Target, the HTH luxR-type domain-containing protein from unclassified Pedobacter: MIYKSKFPLLIFKFNVQEILVLNLISEGLTNQQIGDKIFKSRRTIDGVRVMLLSKSGTKNTAALIAFGFRSGILV
Starting binder, a nanobody: QVQLQESGGGLVEAGGSLRLSCLGSGLYSSLYVVGWFRQAPGKEREFVASIIMLDGSANYADSVKGRFTISRDNAKNTVYLQMSSLKPEDTAVYYCAGNAFRGPRVWGQGTQVTVSS

Modelled complex:
Amino acid sequence: MIYKSKFPLLIFKFNVQEILVLNLISEGLTNQQIGDKIFKSRRTIDGVRVMLLSKSGTKNTAALIAFGFRSGILV
Amino acid sequence: QVQLQESGGGLVEAGGSLRLSCLGSGLYSSLYVVGWFRQAPGKEREFVASIIMLDGSANYADSVKGRFTISRDNAKNTVYLQMSSLKPEDTAVYYCAGNAFRGPRVWGQGTQVTVSS
């Protein structure tokens, strides 16, 4: 229920925190809001977002979200 | 709706141990993270520990690292905080809290922990 994707760990080696953060990004939350929701600092979430962009090969949040839906990681 | 209820608080001597429980009901499986916070009289509520529900990974405040362990038992809808090497400064009301993707953070009612010197 929390994670609707069937492919996050098998295809792109995203860890659970990365998938969780990606889902919250797709809901429109800022890094500060995401940190508040998972009890992490905004600086930690900044780092996770950078890693998501790197692992997905995308350059910005819009492309990252599109990648998430097109790859089946987000549903 | 999700409801959380803490238990296991009490009076314990310094150096002692205590295990807190956070029992969830309702749409408990919607919570992706559960954590423990504490608040001493006249102080702000502070983070203690958290656990990511899917993989069990834990995070701790520096003040409790090595002394406290957070864990979960998904079959019982329960998150635990095992507290060891307790100090008088650990005295506080302990609250569990959780978040789902949508909606506000859910809080329990709190359980008092008092560590005597």

Everything said here about binding comes from computed structures and computed comparisons; none of it was measured at the bench.

## Step 1: Ser30 to Thr and Val33 to Arg

Both mutations fell in CDR1, the first of the nanobody's three binding loops (binder residues are numbered straight along the chain). In the starting design, which served as the first current lead, Ser30 made no steady contact with the target, while Val33 lay against the target's Ile38 and Phe39.

Our model suggests that the pair does not affect recognition of the target, so the lead stayed as it was. The variant's placement on the target was too uncertain to read new contacts. Arg33 swapped a small greasy side chain for a long charged one, and the contacts do not explain why that cost nothing.

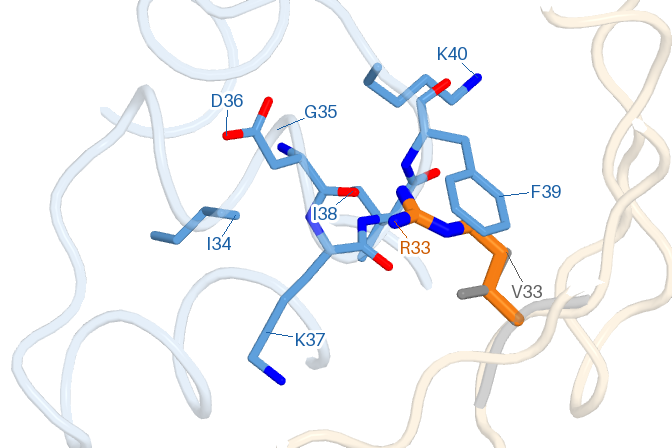
Close-up of Val33 to Arg, with the variant laid onto the earlier design's pose: old side chain gray, new one orange, and target residues, including Ile38 and Phe39, blue. Here and below, any dashes link polar atoms that lie close in one sampled model; only those that persist from model to model count as bonds in the text.

## Step 2: Phe101 to Leu

Phe101 sits in CDR3, the third binding loop. In the current lead its ring rested on the target's helical residues Leu20, Asn23 and Leu24.

Within the binder, the Phe101 to Leu change was predicted not to alter its affinity for the target, and Phe101 was kept. No reliable arrangement emerged for Leu101. Leucine is still hydrophobic and fairly large, which may be why the swap was tolerated.

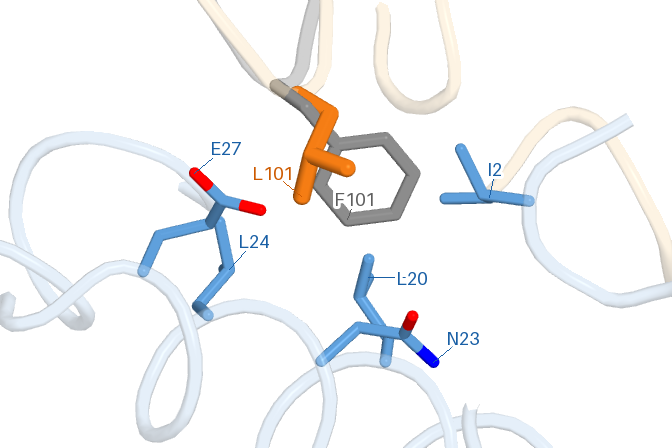
Close-up of Phe101 to Leu, drawn with target residues including Leu20, Asn23 and Leu24.

## Step 3: Arg102 to Asp

Next door in CDR3, Arg102 formed a salt bridge with the target's Glu27, pairing a positive side chain with a negative one.

Consequence of Arg102 to Asp: weakened binding, by prediction, and the mutation was dropped. The model could not settle the variant's pose, but the charges offer a likely reason. Aspartate is negative, so it cannot form that salt bridge and would tend to repel Glu27.

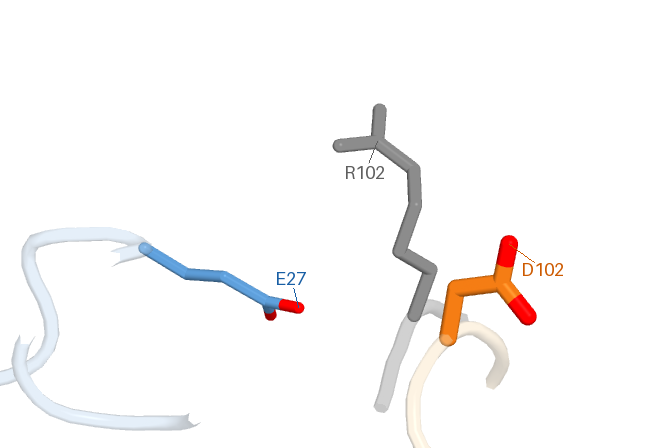
Close-up of Arg102 to Asp beside the target's Glu27.

## Step 4: Tyr32 to Lys and Val33 to Pro

These neighbours are both in CDR1. Tyr32 touched the target's Leu20, Lys37 and Ile38, and Val33 touched Ile38 and Phe39.

Note: the Tyr32 to Lys and Val33 to Pro pair is expected to weaken the complex with the target, so neither was carried forward. The new contacts could not be read with confidence. Lys32 would bring a positive charge close to the target's own Lys37, a plausible source of trouble, but Pro33 changed at the same time and the two effects cannot be separated.

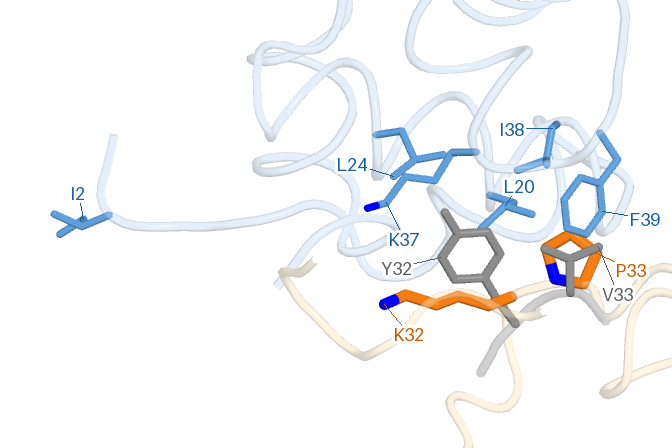
Close-up of Tyr32 to Lys and Val33 to Pro, with target residues including Leu20, Lys37, Ile38 and Phe39.

## Step 5: Asp55 to Lys

Asp55 belongs to CDR2, the second binding loop, where it lay against the target's Val16.

Asp55 to Lys on the binder: predicted binding down vs. the current lead, which kept its aspartate. Lys55 had no dependable position in the model. The mutation reversed the charge and lengthened the side chain, but contact with an uncharged valine does not show which of these mattered.

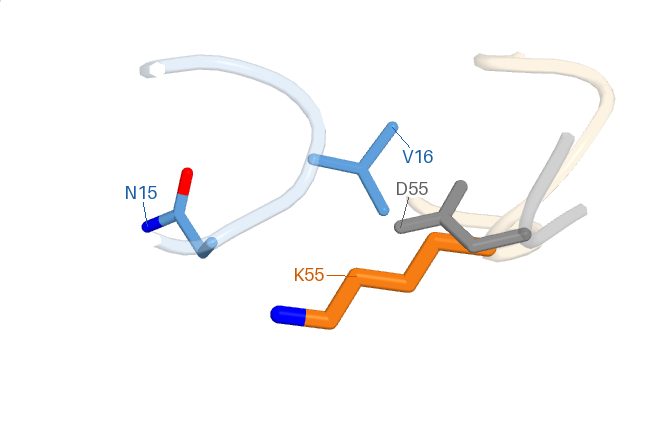
Close-up of Asp55 to Lys near the target's Asn15 and Val16.

## Step 6: Asn59 to Glu and Phe101 to Tyr

Asn59, in CDR2, contacted the target's Lys40. Phe101, in CDR3, still covered Leu20, Asn23 and Leu24.

Under this pair, the interface with the target was predicted to become weaker, and both original residues stayed. The variant's pose was left unresolved. A negative Glu59 might have been expected to suit Lys40, so simple charge matching does not account for the result. Tyr101 adds a polar hydroxyl to a ring that faced two leucines, which may have hurt, though the pairing leaves its share unknown.

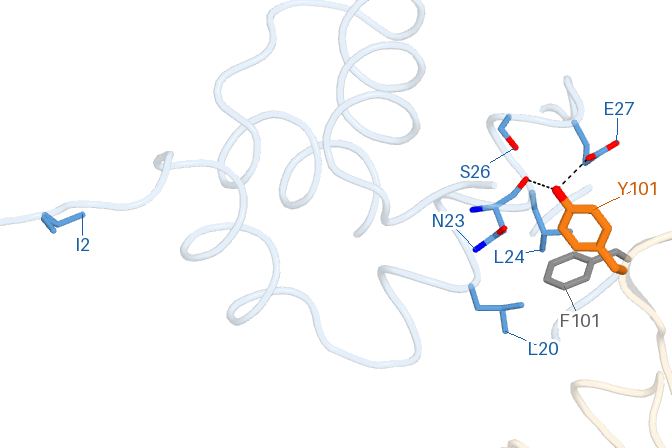
Close-up of Phe101 to Tyr, with target residues including Leu20, Asn23, Leu24 and Glu27.

## Step 7: Ile52 to Leu

Ile52, in CDR2, made only marginal contact with the target's Val16 and Leu20.

Our model suggests that Ile52 to Leu enhances recognition of the target, and Leu52 was carried forward in a new current lead. The new side chain settled against Gln17 and Leu20. Elsewhere, the side chain of the binder's Asn99 gained a hydrogen bond to the backbone of the target's Lys37. Leucine and isoleucine are equally greasy and alike in size, so the benefit probably came from a shape that reached the helix better.

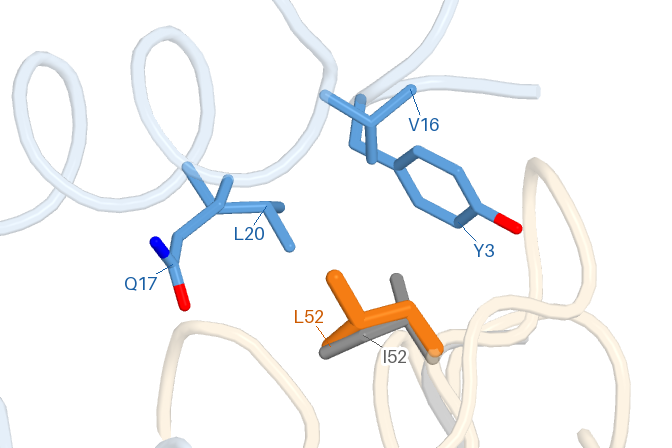
Close-up of Ile52 to Leu, with target residues including Val16, Gln17 and Leu20.

## Step 8: Phe101 to Leu

This mutation was now tried alongside Leu52. In the current lead, Phe101 touched the target's Asn23 and Leu24, and its backbone hydrogen-bonded to Lys37.

Within the binder, the Phe101 to Leu change was again predicted not to alter its affinity for the target, and the lead kept Phe101. This time the contacts could be read: Leu101 still met Asn23 and Leu24, but its backbone bond to Lys37 was gone, as was the bond from Asn99 to the Lys37 backbone. Keeping the hydrophobic contact may have offset those losses.

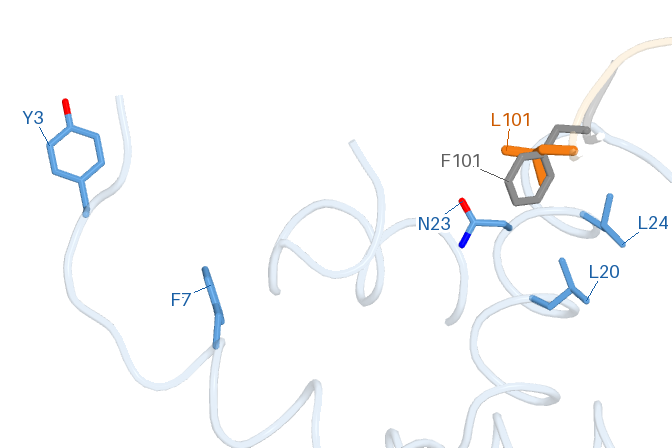
Close-up of Phe101 to Leu in the Leu52 design, with target residues including Leu20, Asn23 and Leu24.

## Step 9: Val33 to Thr and Arg105 to Gly

Val33 in CDR1 rested on the target's Ile38 and Phe39. Arg105, late in CDR3, also lay against Phe39, and its side chain hydrogen-bonded to the backbone of Asp36.

Consequence of the pair: much weakened binding, as modelled, and both mutations were discarded. No trustworthy pose was available. Glycine has no side chain with which to replace either of arginine's contacts, a likely part of the loss, although Thr33 may have contributed too.

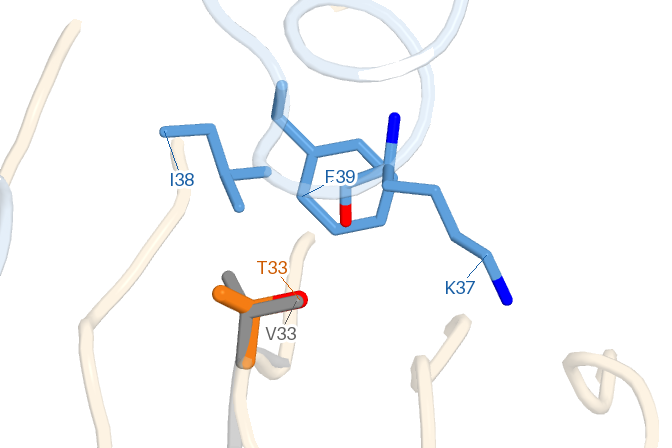
Close-up of Val33 to Thr, with the variant laid onto the earlier design's pose near the target's Lys37, Ile38 and Phe39.

## Step 10: Leu52 to Val and Asn59 to Glu

Both positions are in CDR2. Leu52 touched the target's Gln17 and Leu20. Asn59 lay against Lys40, and its side chain hydrogen-bonded to the backbone of Phe39.

Note: this pair is expected to weaken the complex with the target severely, and the lead was left unchanged. The model gave no clear view of either new side chain. Valine is shorter than leucine and may not have filled the same space against the helix, but Glu59 came with it, so the blame cannot be assigned.

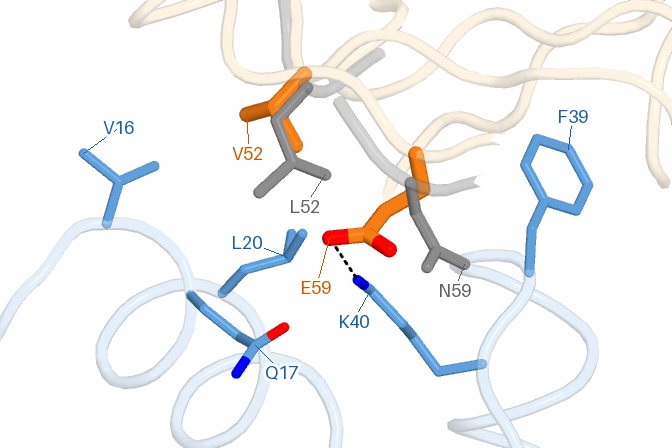
Close-up of Leu52 to Val and Asn59 to Glu, with target residues including Gln17, Leu20, Phe39 and Lys40.

## Step 11: Gly35 to Lys

Gly35, at the end of CDR1, only grazed the target's Phe39.

Gly35 to Lys on the binder: predicted binding far down vs. the current lead, which retained the glycine. Where Lys35 would sit remained unclear. Glycine takes up almost no room, so a long, charged side chain probably could not be accommodated so close to Phe39.

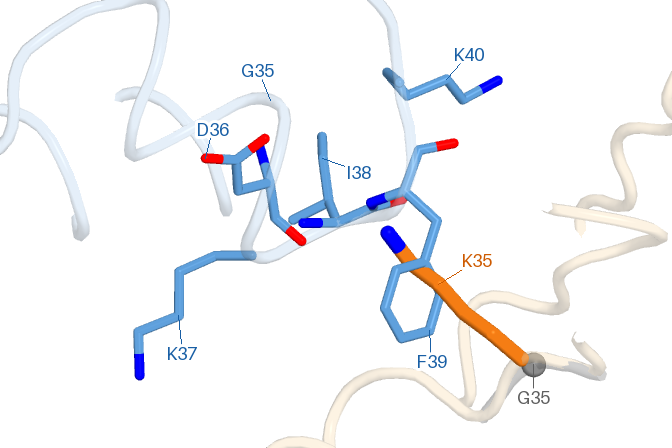
Close-up of Gly35 to Lys, with the variant laid onto the earlier design's pose near target residues including Lys37 and Phe39.

## Step 12: Asp55 to Pro

Asp55 in CDR2 was still in contact with the target's Val16.

Under Asp55 to Pro, the interface with the target was predicted to become far weaker, and Asp55 stayed. The variant gave no firm contacts to compare. Proline stiffens the backbone and removes the negative charge; either could have disturbed this loop, and the contacts do not choose between them.

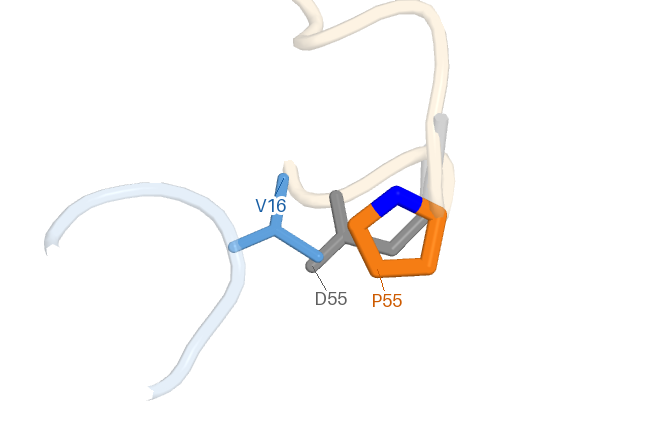
Close-up of Asp55 to Pro beside the target's Val16.

## Step 13: Tyr32 to Ile and Ala100 to Ser

Tyr32, in CDR1, touched the target's Leu20 and Ile38. Ala100, in CDR3, hydrogen-bonded to Lys37 through its backbone.

Our model suggests that the pair greatly enhances recognition of the target, and both mutations entered a new current lead. Ile32 held on to Leu20 and now met Lys37 instead of Ile38. Ser100 kept the same backbone bond. A compact greasy side chain may suit Leu20 better than a tyrosine with its polar hydroxyl, but the two mutations arrived together and the gain cannot be credited to either.

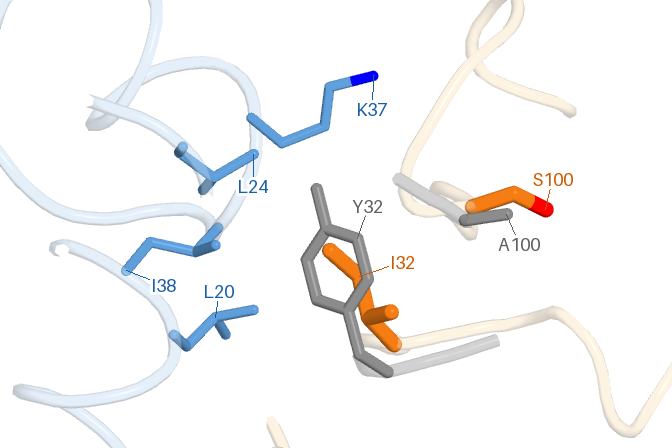
Close-up of Tyr32 to Ile and Ala100 to Ser, with target residues including Leu20, Lys37 and Ile38.

## Step 14: Ser50 to Asn

Ser50, in CDR2, sat against the target's Phe39.

Within the binder, the Ser50 to Asn change was predicted to decrease its affinity for the target sharply, and Ser50 was retained. Asn50 could not be placed reliably. Both residues are polar and uncharged, so the larger size of asparagine is the likelier problem in the space beside Phe39.

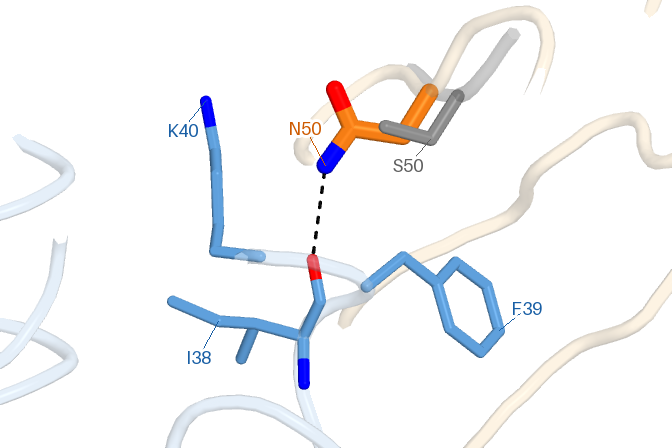
Close-up of Ser50 to Asn, with the target's Ile38, Phe39 and Lys40.

## Step 15: Ile32 to Gln

Ile32, carried in the current lead, touched the target's Leu20 and Lys37 from CDR1.

Consequence of Ile32 to Gln: weakened binding, by prediction, and Ile32 remained. Gln32 still reached Leu20 but lost Lys37. Nearby, Phe101 gained Leu20 while giving up Glu27 and its backbone bond to Lys37, and Arg102 made additional contact with Glu27. A polar amide is a poorer partner for Leu20 than a greasy side chain, which probably explains part of the drop.

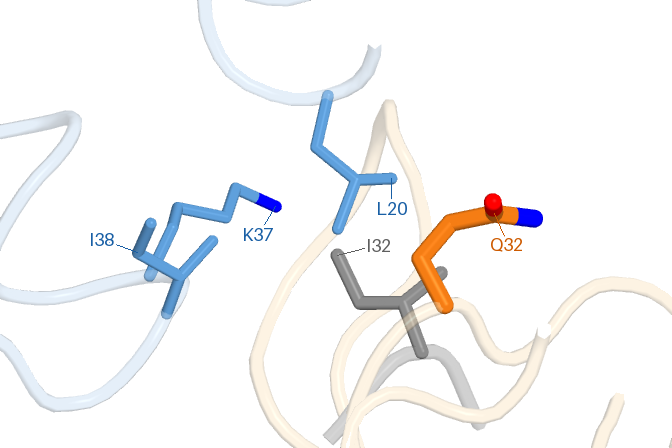
Close-up of Ile32 to Gln, with the target's Leu20, Lys37 and Ile38.

## Step 16: Ala97 to Phe

Ala97, at the start of CDR3, came just within reach of the target's Phe39.

Note: Ala97 to Phe is expected to weaken the complex with the target, so the alanine was kept. Phe97 did lie firmly against Phe39, and Ile32 and Leu52 picked up extra hydrophobic contacts. In exchange, Asn59 lost Lys40, Phe101 lost Glu27, and Gly103 lost its backbone hydrogen bond to Lys37. The bulky ring probably shifted the fit, at a cost greater than its own contact repaid.

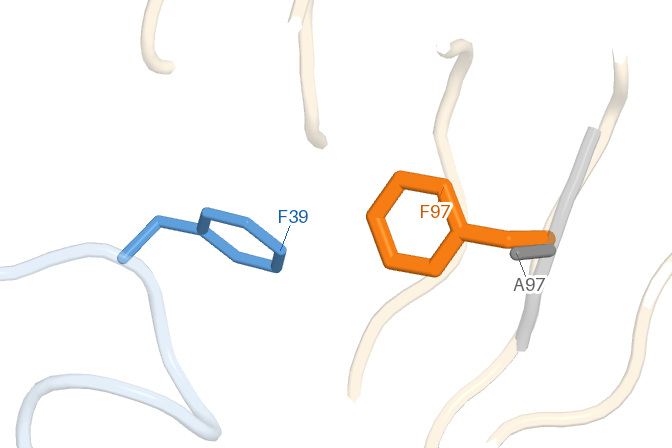
Close-up of Ala97 to Phe beside the target's Phe39, with the old binder laid onto the new pose.

## Step 17: Val34 to Ile and Arg105 to Asp

Val34, in CDR1, had slight contact with the target's Phe39. Arg105, in CDR3, lay against Phe39 and hydrogen-bonded through its side chain to the backbone of Asp36.

Val34 to Ile with Arg105 to Asp on the binder: predicted binding far down vs. the current lead, and neither was adopted. The resulting contacts were too uncertain to describe. Asp105 is shorter than arginine and would bring a negative charge near the target's Asp36, a likely handicap, though Ile34 cannot be cleared.

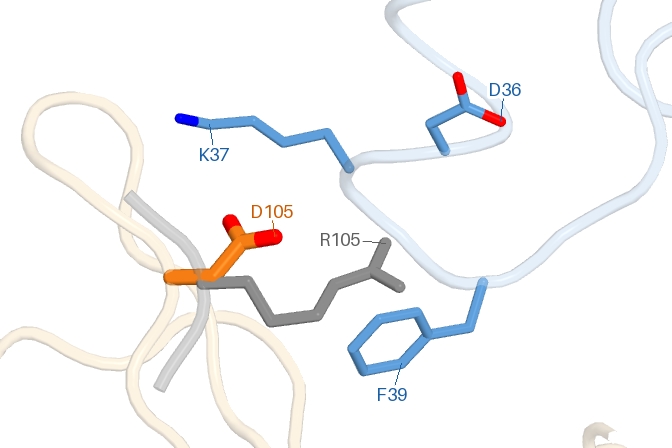
Close-up of Arg105 to Asp, with the target's Asp36, Lys37 and Phe39.

## Step 18: Leu52 to Phe

Leu52, in CDR2, touched the target's Gln17 in the current lead.

Under Leu52 to Phe, the interface with the target was predicted to become stronger, and Phe52 was carried forward. Its ring spread over Val16, Gln17, Leu20 and Ile38. Phe101 gained Leu20 but lost Glu27, Arg102 made additional contact with Glu27, and Ile32 lost Lys37. The larger hydrophobic surface of phenylalanine is the likely source of the gain.

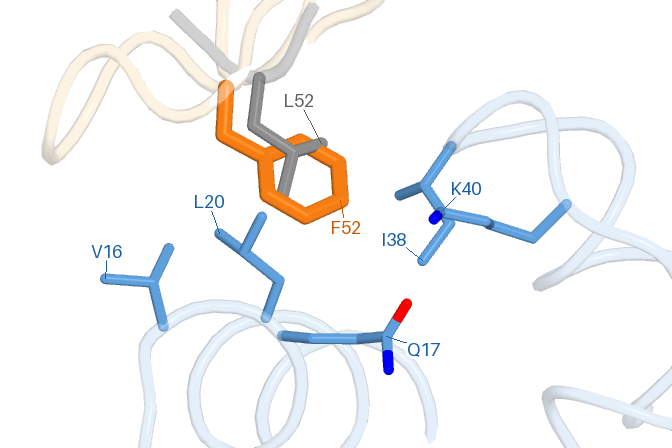
Close-up of Leu52 to Phe, with target residues including Val16, Gln17, Leu20 and Ile38.

## The final design

The last lead was also the best overall, and it is predicted to bind far more strongly than the starting design. It differs by three mutations: Tyr32 to Ile, Ile52 to Phe and Ala100 to Ser.

Final design: QVQLQESGGGLVEAGGSLRLSCLGSGLYSSLIVVGWFRQAPGKEREFVASIFMLDGSANYADSVKGRFTISRDNAKNTVYLQMSSLKPEDTAVYYCAGNSFRGPRVWGQGTQVTVSS

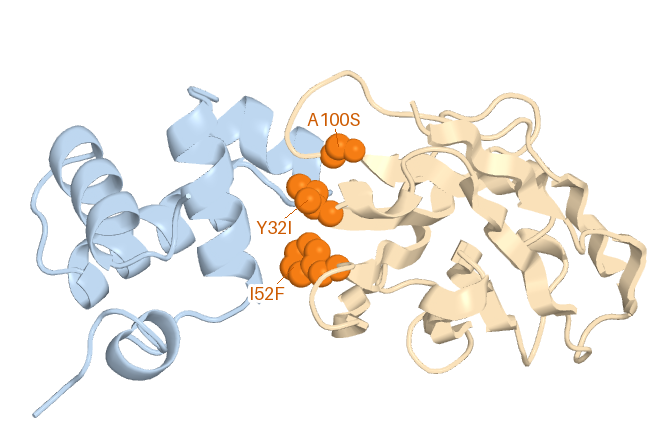
The whole final complex, target pale blue and binder pale orange, with the side chains that differ from the start as orange spheres.

## What this target wants from a binder

The predictions favor a greasy surface against the target's helical residues Val16, Leu20 and Leu24. Position 52 gives the clearest lesson: leucine improved on isoleucine, and phenylalanine improved on leucine. Position 32 favors isoleucine over glutamine; its advantage over tyrosine was seen only together with Ser100. Position 101 accepted phenylalanine or leucine equally in the earlier designs, while tyrosine was tried only in a losing pair.

Around the target's Phe39, the predictions favor a close fit. Small residues are preferred at 35, 50 and 97, where lysine, asparagine and phenylalanine respectively each did harm alone. Arg105 is best kept, since both pairs that removed it fared far worse, though neither isolates it. Val33 is a cautious choice: arginine was tolerated beside Thr30, while proline and threonine appeared only in losing pairs.

Polar contacts hold the edges. Position 102 needs a positive side chain for Glu27, and a negative one should be avoided. Asp55 outperformed both lysine and proline. Asn59 looks worth keeping, as glutamate there lost twice, each time with a partner mutation. Asn99 and the backbones of residues 100 and 103 hold Lys37 in the final model, but 99 and 103 were never mutated, so their importance is inferred from contacts alone.